# Shaping a minibinder against protein/nucleic acid deglycase 2

The target is protein/nucleic acid deglycase 2. Its binding site is a mostly helical surface, bordered by loops, that mixes charged and nonpolar side chains.

Target sequence: MAAKKILFLTGDFAEDYETMVPFQALLMLGHAVHAVCPGKKSGETIKTAIHDFEGDQTYTEKPGHLFTLNASFDEIDPADYDAVMIAGGRAPEYLRLNDKVIAAVRHFAEAGKPVAAVCHGAQLLAAADVIRGKRISAYPACAPEVKLAGGTYADIAVTDAVTDGQFVTAPAWPAHPAWLAQFVKLLGTEIRL

Starting minibinder, 87 residues: SMTLYQKYVKIYGVFAKGEENSELFYEVMDEVTDDLDDLKEIYEILLEMVEIYEEEHEDDDDYDYDYDEEFYEMLKEIAKRVKEVLQ

Folding the sequences together gives this model.
Amino acid sequence: MAAKKILFLTGDFAEDYETMVPFQALLMLGHAVHAVCPGKKSGETIKTAIHDFEGDQTYTEKPGHLFTLNASFDEIDPADYDAVMIAGGRAPEYLRLNDKVIAAVRHFAEAGKPVAAVCHGAQLLAAADVIRGKRISAYPACAPEVKLAGGTYADIAVTDAVTDGQFVTAPAWPAHPAWLAQFVKLLGTEIRL
Amino acid sequence: SMTLYQKYVKIYGVFAKGEENSELFYEVMDEVTDDLDDLKEIYEILLEMVEIYEEEHEDDDDYDYDYDEEFYEMLKEIAKRVKEVLQ
């Protein structure tokens, strides 16, 4: 199994679980993970947000953690990376306005590299115009955006994920086990128990 | 050229920046209305997103919605302004 170099797109008010868990899990497996945010340098922080939505209530937003970036978005070259992962929460709402972020996402798609997105992370895939004809999961309220971008919204359980070619997508953090399992499979990572 | 989703994002960006009452709004609308069928489709999707939000909050007595309410009000204003251009 060869270690991979993974670009991790995140930003202020990205979902806390959807930032911390993928970052730590991929590092635990021995991959290099570079967490970046436009306009911020390695060693600077983003503020995550906790989005709880399970049960009979709508979701909430509470302060999460300070998360320290370990690479500088303006200094990386997407071509040096094997895969991209996109956290959800509120960060994708503004990241999709950044042409350089969108160009980075397009690189991974056009190069046939693995692309993972959870929750609102699908908004970056839609803005990059890389999901036409693909089955894509996302936070349920993003289903119209997936459709607008020419994708097919995968209406799956909140604990499930879907792989369509190079894309691994899921509705939210309850799906992390399925989502990460499918992503590491695309990376070629084998886990021996 | 700009895709349908990218046109939606440019319109959204005007409101997210607080520029909906400046010349930027009209500049963006001129740029994205080369095809009124696209703008009609964007309008229909905006209405669908508003409906989803309203259904999620229909019976919520205890929700913490400060962020979501601002998002909901912005979507409604975008839909209103887009409808005005279509007329």

Every structure and binding effect described here is predicted by computation, not measured. Each candidate is made from the incumbent, the best design so far, and compared with it. Replacements always refer to binder residues.

## Helices 1 and 3 against the target

What does L4P/Y12W do? In binder helix 1, L4 touches target L148 and Y12 lies against target R96.

Result: The candidate is predicted to bind far better and becomes the incumbent. P4 still meets L148, W12 spreads across target E93, R96 and L97, and binder E41 gains contact with L148. The broader ring plausibly buries more surface, though neither replacement is tested alone.

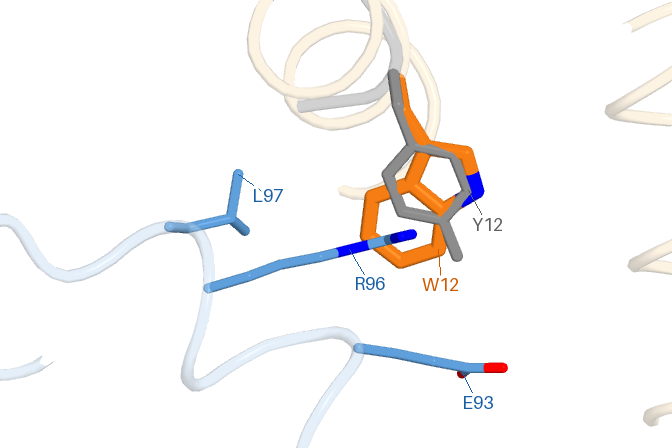
Y12W with target E93, R96 and L97, showing the old side chain in gray, the new in orange and target residues in blue. Throughout, dashed lines are the polar contacts of just the one model drawn; a bond that most other predictions lack is treated as absent in the text.

How does E41Q fare, given that E41 in helix 3 rests against target L148?

Result: Predicted binding is about the same, and the incumbent stays. Q41 only grazes L148, and binder I52 loses contact with target A141. The charge at position 41 seems to matter little.

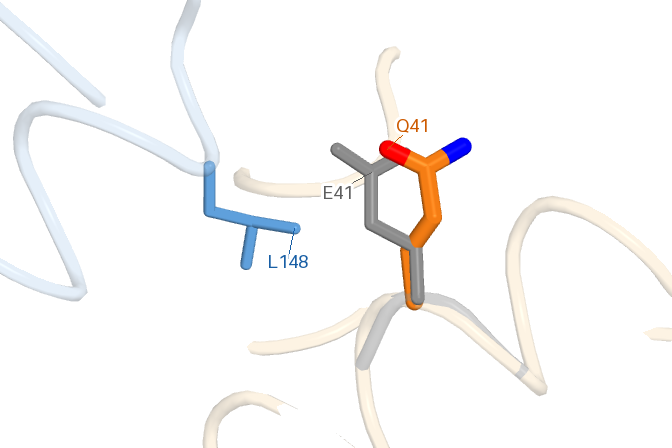
E41Q beside target L148.

W12 covers target E93, R96 and L97. What follows from W12D?

Result: This candidate is predicted to bind far worse. D12 forms a salt bridge with R96 but gives up the ring's other contacts. Binder I52 also leaves target A141, and binder Y67 loses its hydrogen bond to E93. A charge pair apparently cannot substitute for broad coverage here.

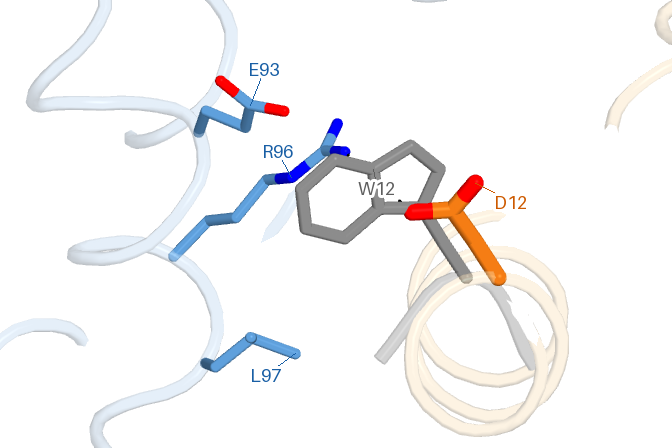
W12D with target E93, R96 and L97.

Y5 in helix 1 hydrogen-bonds to target R96 and E145 while nestling among A126, A127, E145, L148 and A149. What does Y5V do?

Result: The replacement is predicted to be very harmful. The binder cannot be placed reliably, so its new contacts are unknown. Valine probably falls short of filling the pocket, and it has no hydroxyl to offer.

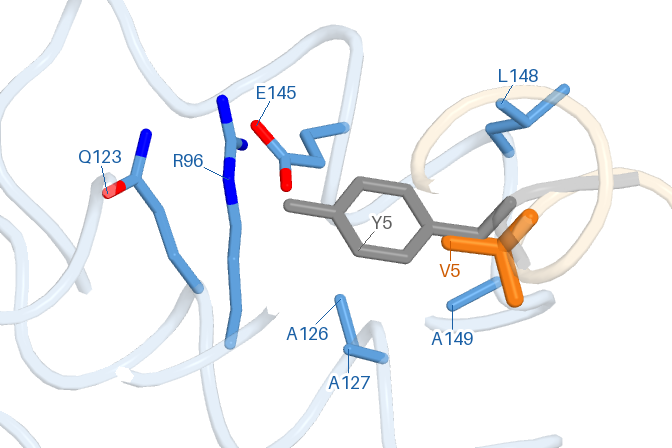
Y5V amid target R96, Q123, A126, A127, E145, L148 and A149.

What about Y8Q/E56A? Y8 in helix 1 contacts target L148, while E56 in helix 3 just brushes target Q57 and T58.

Result: With this pair, the design is predicted to bind far worse, and no dependable bound arrangement emerges. Polar glutamine may be a poor partner for L148, but the effects of the two replacements cannot be separated.

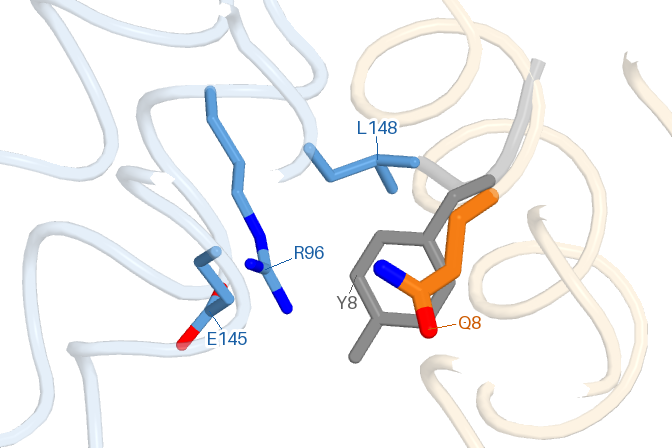
Y8Q, overlaid on the earlier design's pose, with target R96, E145 and L148.

V9 in helix 1 sits against target R96 and L97. How does V9L compare?

Result: Leucine is predicted to be very harmful. It keeps those neighbors and reaches target A127, but binder Q6 loses its hydrogen bond to the A127 backbone and binder W12 loses contact with R96. The extra bulk probably displaces these nearby interactions.

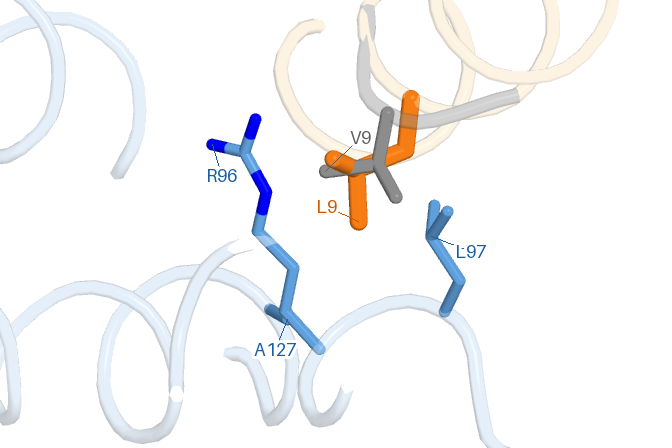
V9L with target R96, L97 and A127.

## Helix 4 and target E93

What happens with F71K, where F71 in helix 4 makes only glancing contact with target E93?

Result: The candidate is predicted to bind better, so F71K joins L4P/Y12W in the incumbent. K71 forms a salt bridge with E93. A flexible, positive side chain likely suits this carboxylate better than a nonpolar ring does.

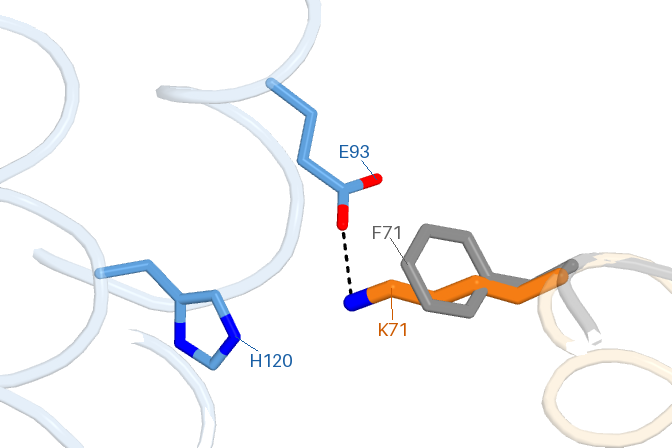
F71K near target E93 and H120.

## Around target L148

Binder Y8 leans on target L148. What is the effect of Y8M?

Result: The replacement is predicted to be harmless, but brings no gain and is not kept. M8 maintains the L148 contact, suggesting that a sizable nonpolar side chain can serve here without being aromatic.

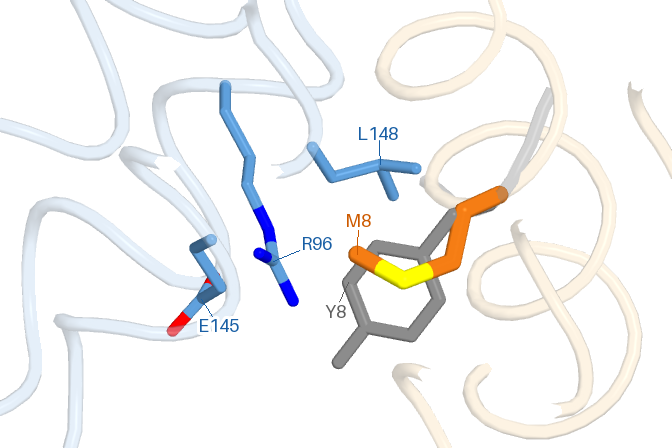
Y8M with target R96, E145 and L148.

How does Y5H fare, changing the tyrosine that sits beside target L148 and hydrogen-bonds to target R96 and E145?

Result: The histidine candidate is predicted to bind far worse. H5 retains the pocket contacts and the bond to E145, but not the bond to R96. Binder E48 loses its salt bridge with target K147, and binder M49 parts from E145. Tyrosine's reach to R96 may help seat the whole interface.

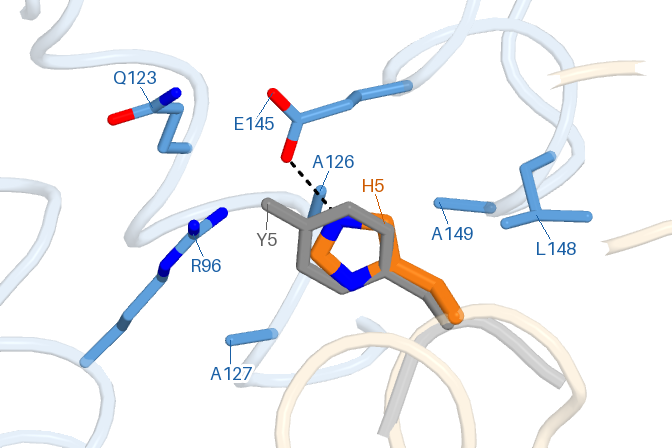
Y5H among target R96, Q123, A126, A127, E145, L148 and A149.

I45 in helix 3 touches target P144 and L148. What does I45A do?

Result: Alanine is predicted to be helpful and enters the incumbent. A45 touches only L148, and binder E56 loses a hydrogen bond to target T58. These contact changes do not explain the gain.

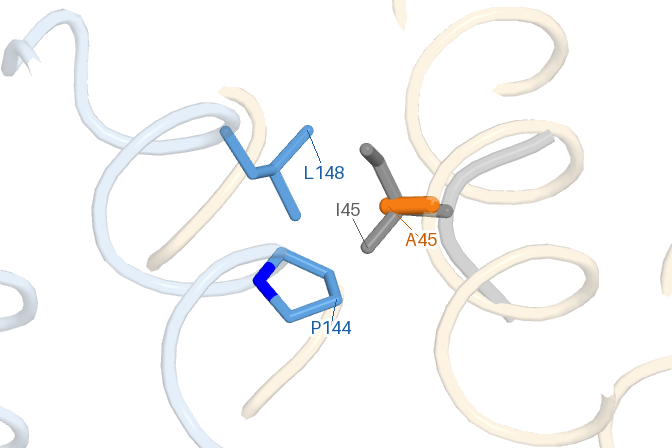
I45A beside target P144 and L148.

## Helix 3 and the following loop

Binder E56 now lies against target Q57. What comes of reversing its charge with E56R?

Result: Predicted binding hardly changes, and the incumbent stands. R56 contacts target T58 instead, so this position appears to accept either charge.

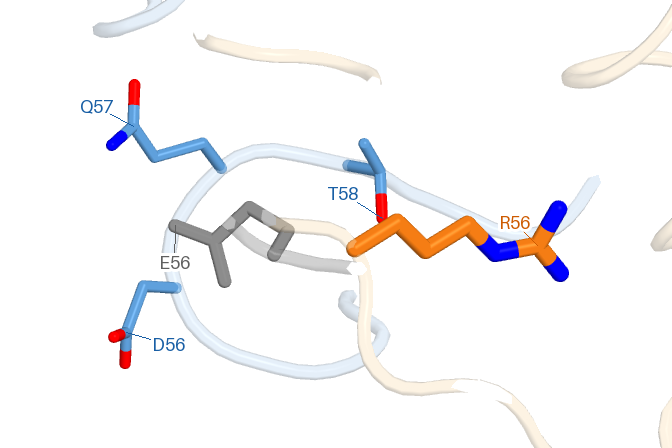
E56R near target D56, Q57 and T58.

Does Y63T matter, at a loop position with no lasting target contact?

Result: It is predicted to be harmless and is not carried forward. T63 makes no lasting contact either, which probably explains the lack of change.

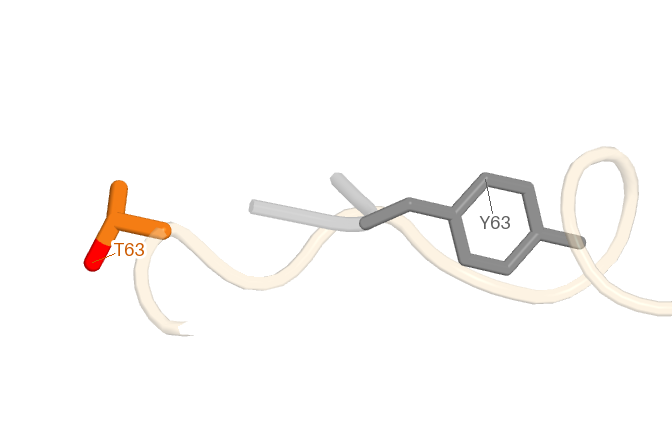
Y63T, with the old binder overlaid on the new pose and no target residue near enough to draw.

D60, another binder loop residue, has no consistent partner on the target. What about D60G?

Result: The candidate is predicted to bind about as well as the incumbent, which stays. G60 also lacks a partner, and binder E56 loses its contact with target Q57, apparently at little cost.

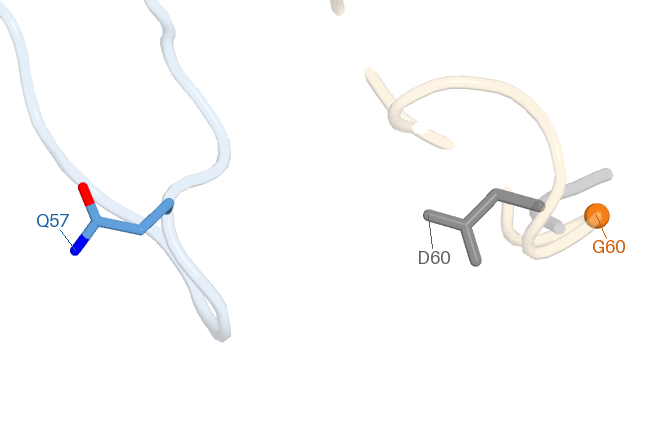
D60G with target Q57.

## The binding face of helix 1

Binder P4 meets target L148. How does P4I compare?

Result: Predicted binding is essentially unchanged, so proline remains. I4 touches L148 while binder E41 and I42 lose contact with it, perhaps an even trade.

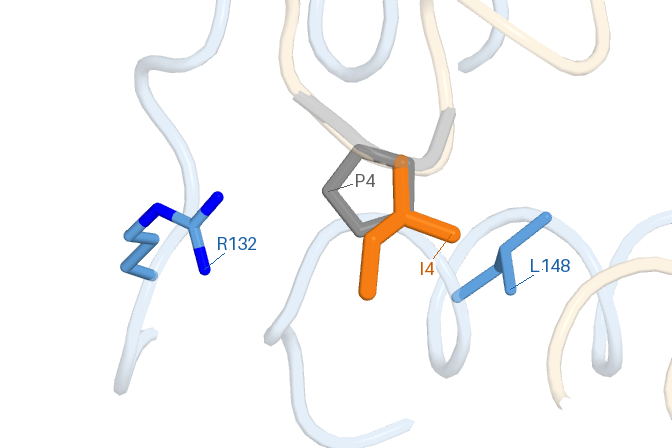
P4I with target R132 and L148.

What does Y5F/A45I do? Y5 fills its pocket and hydrogen-bonds to target R96 and E145, while A45 touches target L148.

Result: Together the replacements are predicted to be very harmful. F5 keeps the pocket contacts without the hydrogen bonds, and I45 touches target P144 as well as L148. Binder Y8 gains a hydrogen bond to E145, while binder W12 leaves R96. The missing hydroxyl is a likely cause, but A45I also undoes an earlier gain, so Y5F cannot take all the blame.

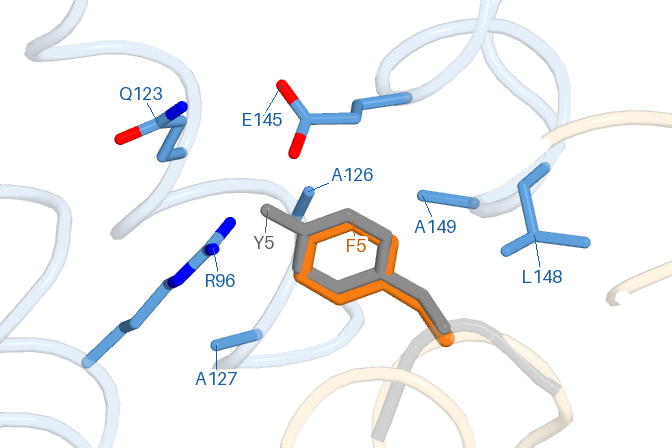
Y5F amid target R96, Q123, A126, A127, E145, L148 and A149.

Binder W12 now spans target E93, Y94, R96 and L97. What follows from W12Q?

Result: The candidate is predicted to bind worse and is set aside. Q12 hydrogen-bonds to R96 but loses the wider contacts. As with aspartate, a polar link seems to be worth less than the large ring's coverage.

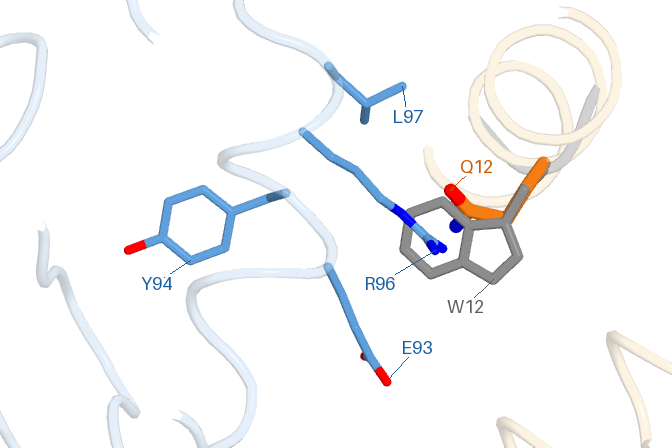
W12Q with target E93, Y94, R96 and L97.

## The whole interface

The best design carries L4P/Y12W/I45A/F71K. It is predicted to bind far better than the start, and its interface is modelled with confidence.

Final sequence: SMTPYQKYVKIWGVFAKGEENSELFYEVMDEVTDDLDDLKEIYEALLEMVEIYEEEHEDDDDYDYDYDEEKYEMLKEIAKRVKEVLQ

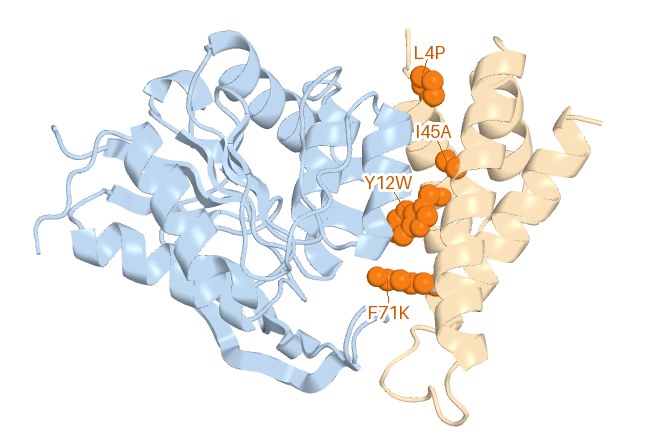
The final complex, with the target in pale blue, the binder in pale orange and side chains that differ from the start as orange spheres.

The predictions favor a binder anchored by helix 1. Tyrosine at position 5 fills the pocket beside target A126, A127 and L148 while hydrogen-bonding to R96 and E145. Tryptophan at 12 covers target E93, Y94, R96 and L97, and compact valine fits between these anchors at 9.

Around target L148, the favored side chains are nonpolar: proline or isoleucine at binder position 4, tyrosine or methionine at 8, and small alanine at 45. Lysine at 71 complements target E93. Binder positions 41, 56, 60 and 63 tolerate the single replacements tried.

The changes to avoid, by these predictions, are shortening binder Y5 or probably even removing its hydroxyl, enlarging V9 to leucine, and trading W12 for a smaller polar residue.